# Mutating a nanobody against a Helicobacter bizzozeronii SPOR domain-containing protein

Target, a SPOR domain-containing protein from Helicobacter bizzozeronii: VPTPIPQNPAPKALSAPSIPKGFYLQVGVFSKTPNPHFLEQIKQYPHQVQEINGQKRYLIGPYANREQADAQIAPITEHIGKPVHVEIK

Starting nanobody, numbered sequentially along the chain: QVQLQESGGGLVQAGGSLRLSCAASGTDVSINSMGWYRQAPGKQREWVAGIYLSGSTRYADFVKGRFTISRDNAKNTVFLQMNSLKPEDTAVYYCNRIPLGNYDYDDPWGKGTQVTVSS

Co-folded model of the target and the binder:
Amino acid sequence: VPTPIPQNPAPKALSAPSIPKGFYLQVGVFSKTPNPHFLEQIKQYPHQVQEINGQKRYLIGPYANREQADAQIAPITEHIGKPVHVEIK
Amino acid sequence: QVQLQESGGGLVQAGGSLRLSCAASGTDVSINSMGWYRQAPGKQREWVAGIYLSGSTRYADFVKGRFTISRDNAKNTVFLQMNSLKPEDTAVYYCNRIPLGNYDYDDPWGKGTQVTVSS
């Protein structure tokens, strides 16, 4: 809790980057730098990286709907790993 | 324990060809996704090619059209056919399983095989 209270409001955008709403496919949660193959494959997709408890969570997306995300499950499973659906509301 | 033995490297002129082999033991290449990687001195190891359970293949952007990954399940061996070699391909080449899925994963690396492409 800040003491003293600032004269200007602190910039909140610096402390809490947001992840766009939509449908995502989670493909990895890593405590170490991911292997080179994973890093090269993820570049082929729009994706977000969240840091949570010292781990990096990789989400492919956003997709506008579940059907669009599902169309990617087969190639992602074969070349990256079986994803988990995640919806960011 | 997984053991991987790379071979087939050597010195070749630019534009030449080499075929690398990766003999595996302690793992079955037919039920794993397998890849080739390379590392030049002072650089990070980078992925080159992969062959997956379905038999599908993928290649790093720098490789498309010049290299072909394949496997012979009866010999438990993975190959990398390298054509139209460039001096930039000079590196130690390694094979390994490709860790697919949601894990921290660290298979041991073999000794690799040196590929040197002279201009």
């Amino acid at each position: 809790v800040p003491t003293p209270i600032p004269q200007n409001p602190a910039p909140k955008a610096l402390s809490a980057p947001s992840i766009p709403k939509g449908f995502y496919l989670q493909v990895g949660v890593f405590s170490k730098t991911p292997n080179p193959h994973f890093l090269e494959q993820i570049k082929q997709y729009p994706h977000q990286v969240q840091e949570i408890n010292g781990q990096k969570r990789y989400l492919i997306g956003p997709y506008a709907n579940r059907e669009q995300a599902d169309a990617q499950i087969a190639p992602i499973t074969e070349h990256i790993g079986k994803p988990v659906h995640v919806e960011i509301k | 324990q997984v053991q991987l033995q790379e071979s087939g490297g050597g010195l070749v002129q630019a534009g030449g060809s080499l075929r690398l082999s990766c003999a595996a033991s302690g793992t079955d290449v037919s039920i794993n996704s397998m890849g080739w990687y390379r590392q030049a001195p002072g650089k990070q190891r980078e992925w080159v090619a992969g062959i997956y359970l379905s038999g599908s293949t993928r290649y790093a952007d720098f490789v498309k059209g010049r290299f072909t990954i394949s496997r012979d399940n009866a010999k438990n061996t993975v190959f990398l056919q390298m054509n139209s070699l460039k001096p930039e391909d000079t590196a130690v080449y390694y094979c390994n399983r490709i860790p697919l899925g949601n894990y921290d994963y660290d298979d041991p690396w073999g000794k690799g095989t040196q590929v040197t492409v002279s201009s």

All structures and binding effects described here were predicted by computation, and none was measured in a laboratory.

## Step 1: S33R

S33, in the binder's CDR1, had no lasting contact with the target. The S33R variant was predicted to bind better and was carried forward.

R33 hydrogen-bonded to the backbone of target E78, H79 and I80. Arginine probably suited this spot because it could reach the exposed carbonyls at the end of a helix. The binder also repositioned: its S54 gained a backbone hydrogen bond to E78, while Y37 left target P36 and L100 drew back from H79 and I80.

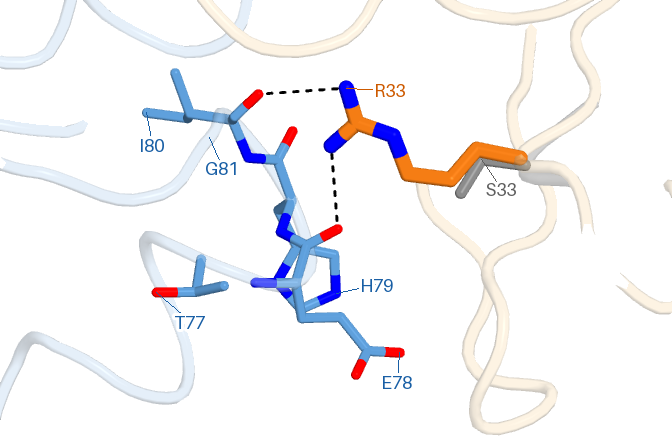
S33R beside target residues T77 to G81, with the old binder overlaid on the new pose, the old side chain gray, the new one orange and the target's residues blue. The close-ups each come from a single predicted structure, whose polar contacts are dashed; only those that persist from model to model count as bonds in the text.

## Step 2: L53A

L53, in CDR2, only grazed target E78. L53A was predicted to reduce affinity, so the S33R design was kept.

A53 did not reach the target, and binder N102 lost its contact with target V29. The leucine may have supported the shape of the binder's loops more than it touched the target.

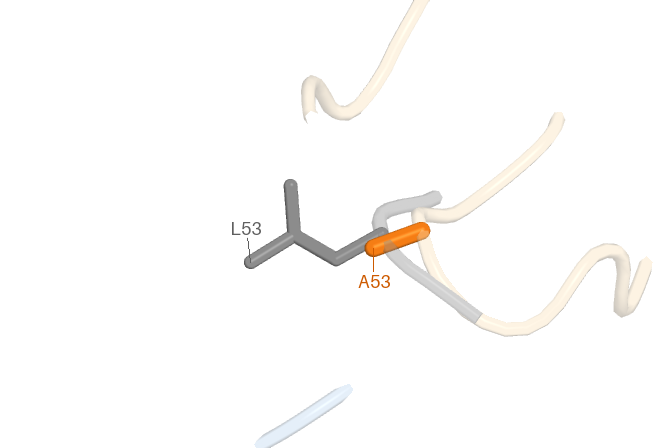
L53A, with no target residue near enough to be drawn.

## Step 3: L53R

The same leucine, at the edge of target E78, was changed to arginine. Relative to the best design so far, L53R gave an equivalent binder in the prediction and was not adopted.

R53 also just brushed E78, with no salt bridge, and binder W47 gained contact with target Q41. With alanine poorer and arginine level, side-chain size seemed to matter more here than charge.

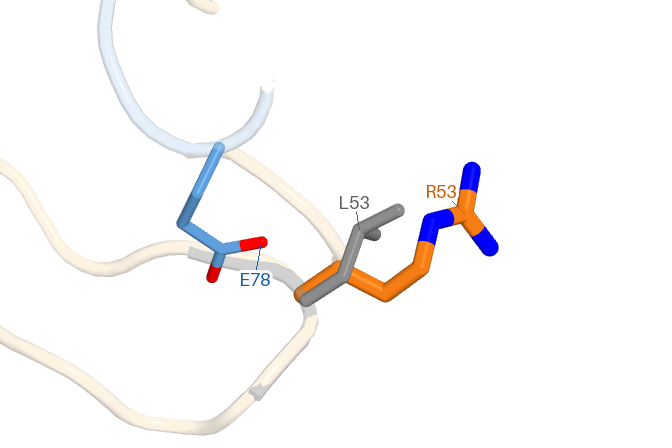
L53R next to target E78.

## Step 4: L100E

L100, in CDR3, had only a marginal contact with target I80. Versus the best design so far, L100E was computed to bind better, and it was kept alongside S33R.

E100 had no stable contact of its own, but the binder settled differently. Its Y37 lay against target P36 and H37, R58 gained a hydrogen bond to Q44, and N102 left V29. The benefit was probably indirect, perhaps because glutamate suited a largely exposed position better than leucine.

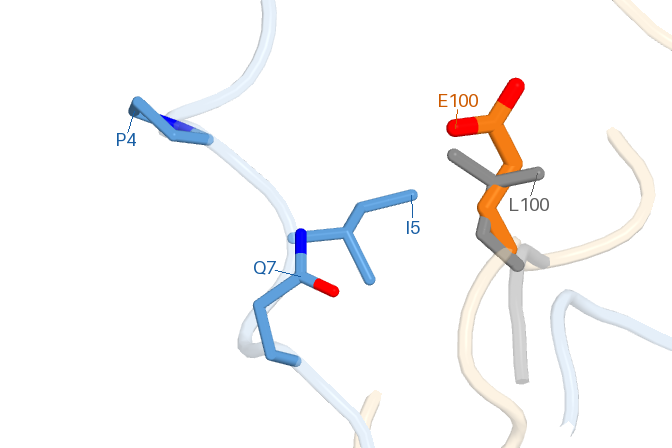
L100E with target P4, I5 and Q7.

## Step 5: D104N

D104, in CDR3, rested against target F30, S31 and K32, hydrogen-bonding to the backbone of S31 and K32 and to the S31 side chain. The predictions marked D104N as a likely setback, and it was dropped.

N104 gave up those contacts and only skimmed target N35. Binder Y37 lost P36 and H37, although N102 gained a hydrogen bond to the V29 backbone. A charged carboxylate probably gathered this loop's hydrogen-bond donors better than a neutral amide could.

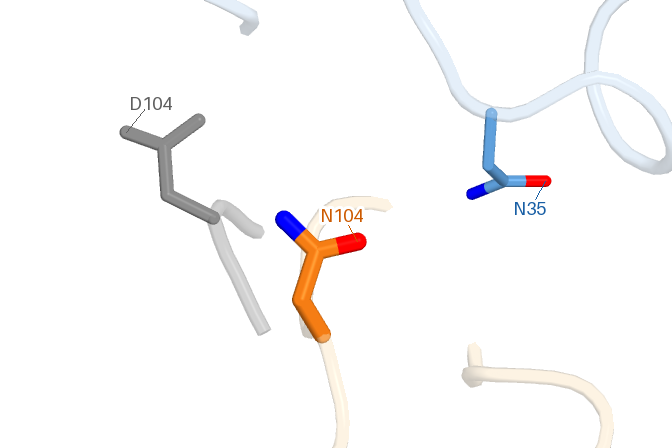
D104N near target N35, with the old binder overlaid on the new pose.

## Step 6: Y103T

Y103, in CDR3, lightly touched target V29 and F30. With Y103T, engagement with the target was expected to be preserved, and the best design so far stood.

T103 still grazed F30, and binder R58 lost its hydrogen bond to target Q44. Neither that bond nor the aromatic ring appeared essential.

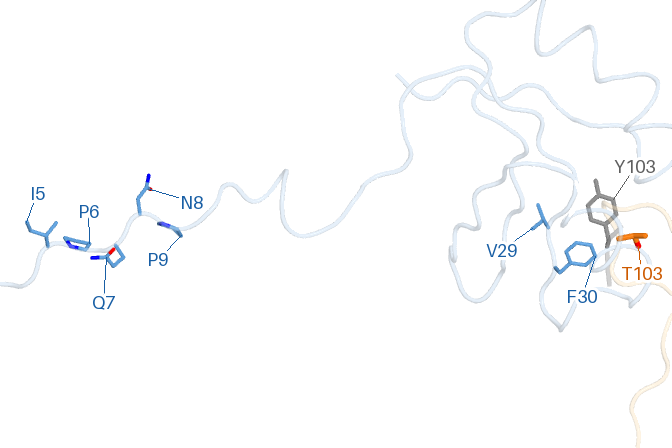
Y103T with target I5 to P9, V29 and F30.

## Step 7: G55R

G55, in CDR2, made slight contact with target E78. The G55R variant was predicted to bind about the same and was not kept.

R55 formed no persistent contact. It probably pointed into solvent, so the added positive charge gained nothing from the nearby glutamate.

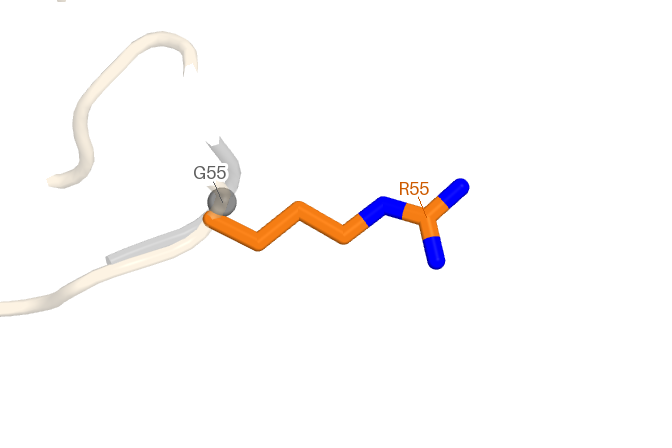
G55R, with no target residue within drawing range.

## Step 8: Y105F

Y105, in CDR3, had no regular partner on the target. Y105F came out as affinity-reducing in the prediction and was discarded.

F105 had no partner either, so the contacts did not explain the result. The missing hydroxyl may have had a role within the binder.

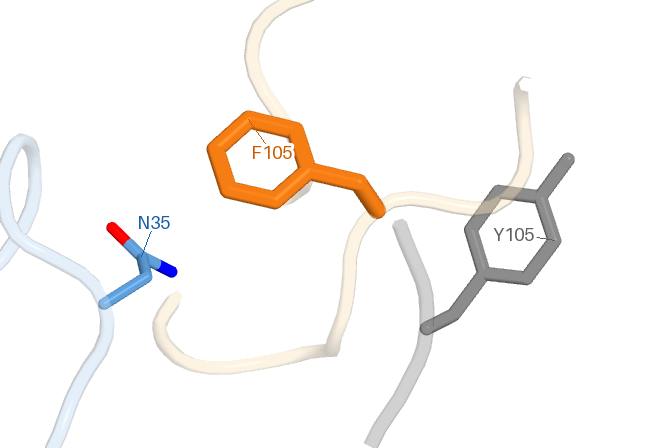
Y105F and target N35, with the old binder superimposed on the new pose.

## Step 9: P99L

P99, in CDR3, sat against target N35. Relative to the best design so far, P99L made a poorer binder in the model, so proline stayed.

L99 did not keep the N35 contact, and binder R58 lost its bond to target Q44. The rigid proline ring probably both fitted against N35 and held CDR3 in a useful shape.

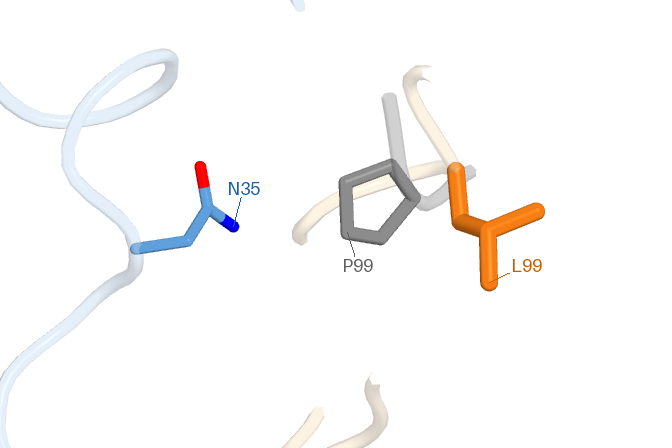
P99L beside target N35.

## Step 10: Y103V

Binder Y103, on the fringe of target V29 and F30, was changed to valine. Versus the best design so far, Y103V was predicted to bind equally well, and tyrosine was retained.

Like threonine, valine just touched F30. Aromatic, polar and aliphatic side chains all fared alike, suggesting that the target asked little of this position.

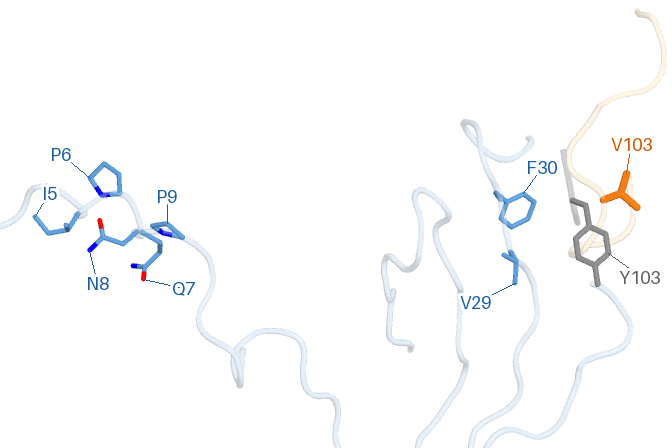
Y103V with target I5 to P9, V29 and F30.

## Step 11: R33S

Binder R33, which now hydrogen-bonded to the backbone of target E78 and I80, was returned to serine. R33S was a major predicted setback, and arginine stayed.

S33 could not reach the target, and binder S54 lost its backbone hydrogen bond to E78. A new contact between binder W47 and target Q41 did not compensate. The reversal supported the view that R33 anchored the helix end, even with E100 present.

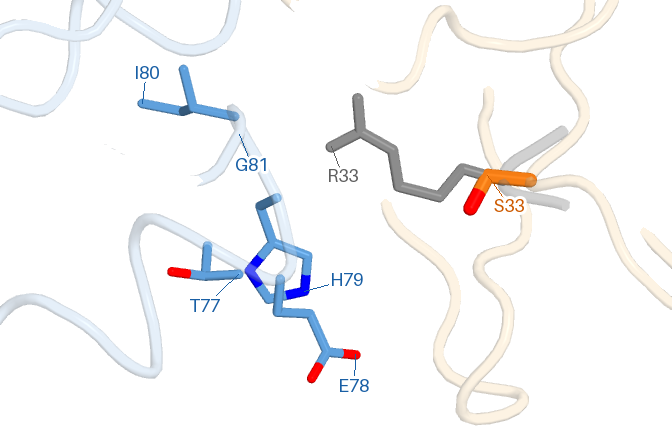
R33S beside target T77 to G81.

## Step 12: Y52P

Y52, in CDR2, hydrogen-bonded to target H37 and lay against E78 and H79. With Y52P, engagement with the target was expected to be severely impaired, and the mutation was rejected.

P52 lost all those contacts and the binder moved. Its S54 no longer hydrogen-bonded to E78, and Y37 left H37. Tyrosine had apparently bridged the two target helices, which proline could not do, and proline may also have distorted CDR2.

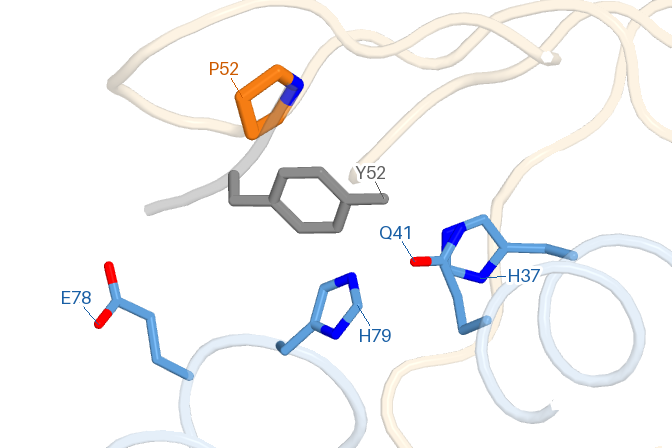
Y52P with target H37, Q41, E78 and H79.

## Step 13: R58K

R58, in CDR2, hydrogen-bonded to target Q41, Q44 and H79, and leaned against H79. The R58K variant was computed to bind about the same, so arginine was left in place.

K58 kept the bonds to both glutamines and still rested on H79, though without a hydrogen bond to it. A long, flexible, positively charged donor seemed sufficient.

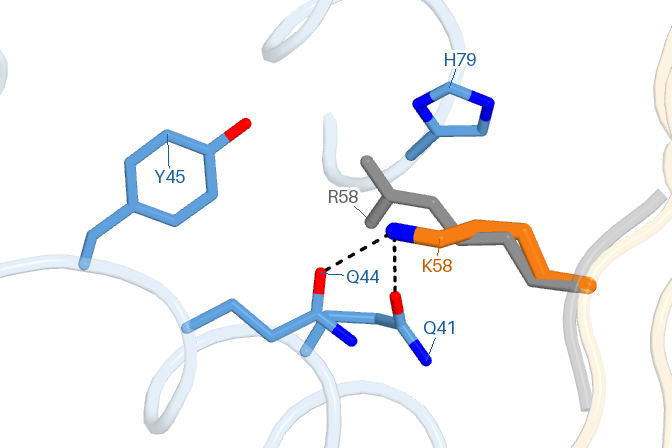
R58K among target Q41, Q44, Y45 and H79.

## Step 14: L53A

Binder L53, still grazing target E78, was again changed to alanine, this time with E100 present. The predicted effect was affinity-reducing, and leucine was kept.

A53 was out of contact, and neighbouring S54 lost its backbone hydrogen bond to E78. The lost contact differed from that in step 2, but both results fitted a supporting role for a larger side chain.

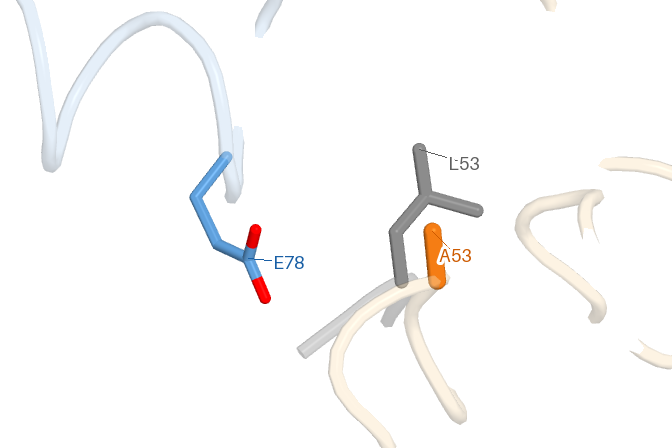
L53A near target E78.

## Step 15: E100P

E100, in CDR3, had no sustained contact with the target. Relative to the best design so far, E100P gave a poorer predicted binder and was set aside.

P100 brushed target I80, much as leucine had. Both nonpolar residues did less well than glutamate, which suggested a preference for polarity, although the contacts gave no clear cause. Proline may also have constrained the loop.

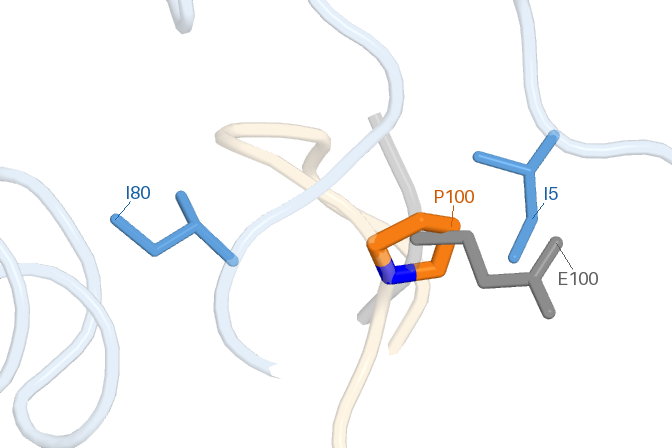
E100P with target I5 and I80.

## Step 16: Y52W

Binder Y52, which linked target H37 with E78 and H79, was changed to tryptophan. Versus the best design so far, Y52W was predicted to bind far worse and was not taken forward.

W52 lay against H37 but lost the hydrogen bond and the contacts with E78 and H79. The binder changed position, breaking the R33 bond to I80, the S54 backbone bond to E78 and the Y37 contact with H37. Together with Y52P, this suggested that the site needed tyrosine's particular size and hydroxyl.

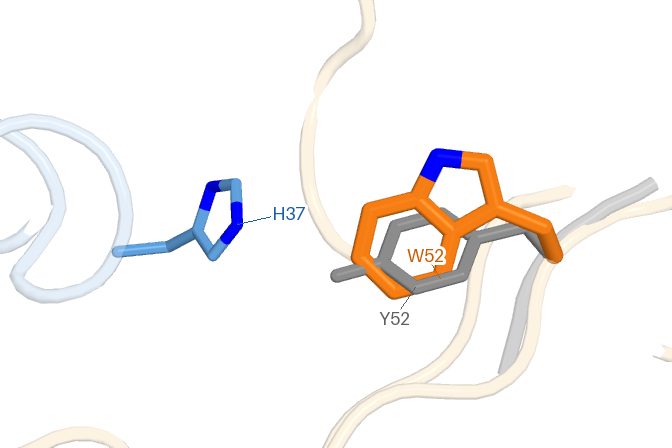
Y52W beside target H37, with the old binder overlaid on the new pose.

## Step 17: R58Y

Binder R58, the hydrogen-bond partner of target Q41, Q44 and H79, was changed to tyrosine. R58Y was a large setback in the prediction and was discarded.

The variant could not be placed reliably on the target, so its contacts were uncertain. Since lysine had been tolerated, the stiff, uncharged ring probably could not serve this polar patch as a flexible chain did.

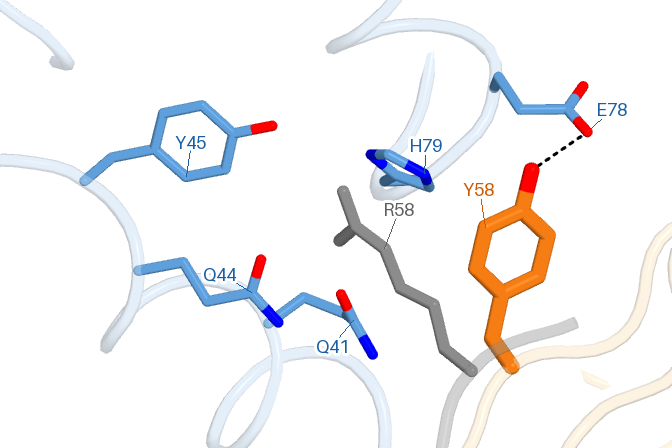
R58Y with target Q41, Q44, Y45, E78 and H79.

## Step 18: I98N

I98, in CDR3, was in close contact with target H37. With I98N, engagement with the target was expected to be greatly weakened, so isoleucine remained.

No dependable binding arrangement emerged. Isoleucine had probably provided a nonpolar surface for the histidine ring that polar asparagine could not replace.

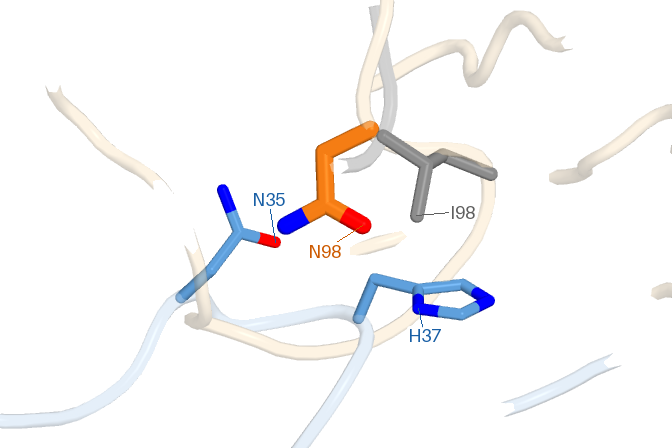
I98N near target N35 and H37, with the variant overlaid on the earlier design's pose.

## Step 19: G101R

G101, in CDR3, only skimmed target V27 and G28. The G101R variant was predicted to bind better and became the best design so far.

R101 lay along target K82, despite their like charges. Binder E100 gained a backbone-to-backbone hydrogen bond with K82, and N102 gained a hydrogen bond to N35. The side-chain contact and a better-seated CDR3 probably outweighed the repulsion.

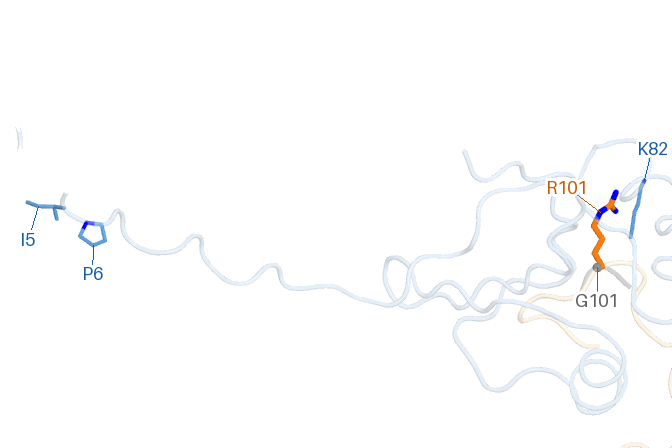
G101R with target I5, P6 and K82.

## The final design

The best design overall carried S33R, L100E and G101R. It was predicted to bind far better than the starting nanobody, with a confidently modelled interface.

Final sequence: QVQLQESGGGLVQAGGSLRLSCAASGTDVSINRMGWYRQAPGKQREWVAGIYLSGSTRYADFVKGRFTISRDNAKNTVFLQMNSLKPEDTAVYYCNRIPERNYDYDDPWGKGTQVTVSS

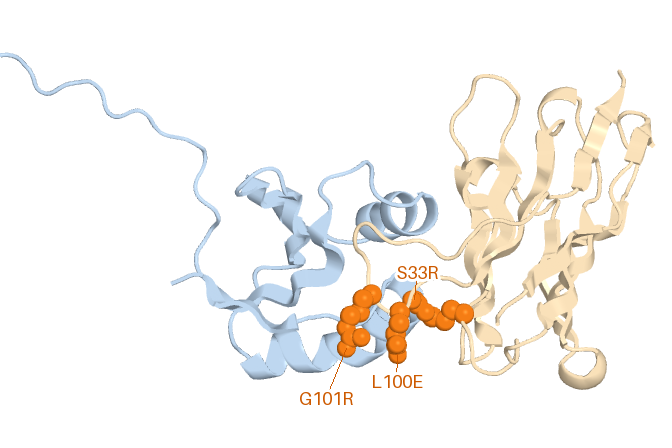
The whole final complex, with the target pale blue, the binder pale orange and the side chains that differ from the start shown as orange spheres.

## What this target wants from a binder

The predictions favored a binder that spanned two target helices, one bearing H37 and Q41 and the other T77 to I80. On the binder, this called for arginine at 33 to reach the backbone at the helix end, tyrosine at 52 to bridge the helices, a flexible positive donor (arginine or lysine) at 58, and a nonpolar isoleucine at 98 against H37. Binder S54 and S56 added hydrogen bonds around E78 and H79, and framework Y37 and W47 covered P36 and H37, though none of these was mutated.

In CDR3, the predictions favored aspartate at 104 for the target's S31 and K32 loop, proline at 99, glutamate at 100 and arginine at 101. N102, also untested, ended up bonded to N35 and to the backbone around V27, V29 and I80. Positions 55 and 103 tolerated the changes tried, and 53 accepted leucine or arginine.

The predictions weighed most heavily against shortening R33, putting proline or tryptophan at 52, tyrosine at 58 or asparagine at 98. They also disfavored neutralizing D104, leucine at 99, proline at 100, alanine at 53 and removing the Y105 hydroxyl, so even residues with little or no target contact could not be assumed free to change.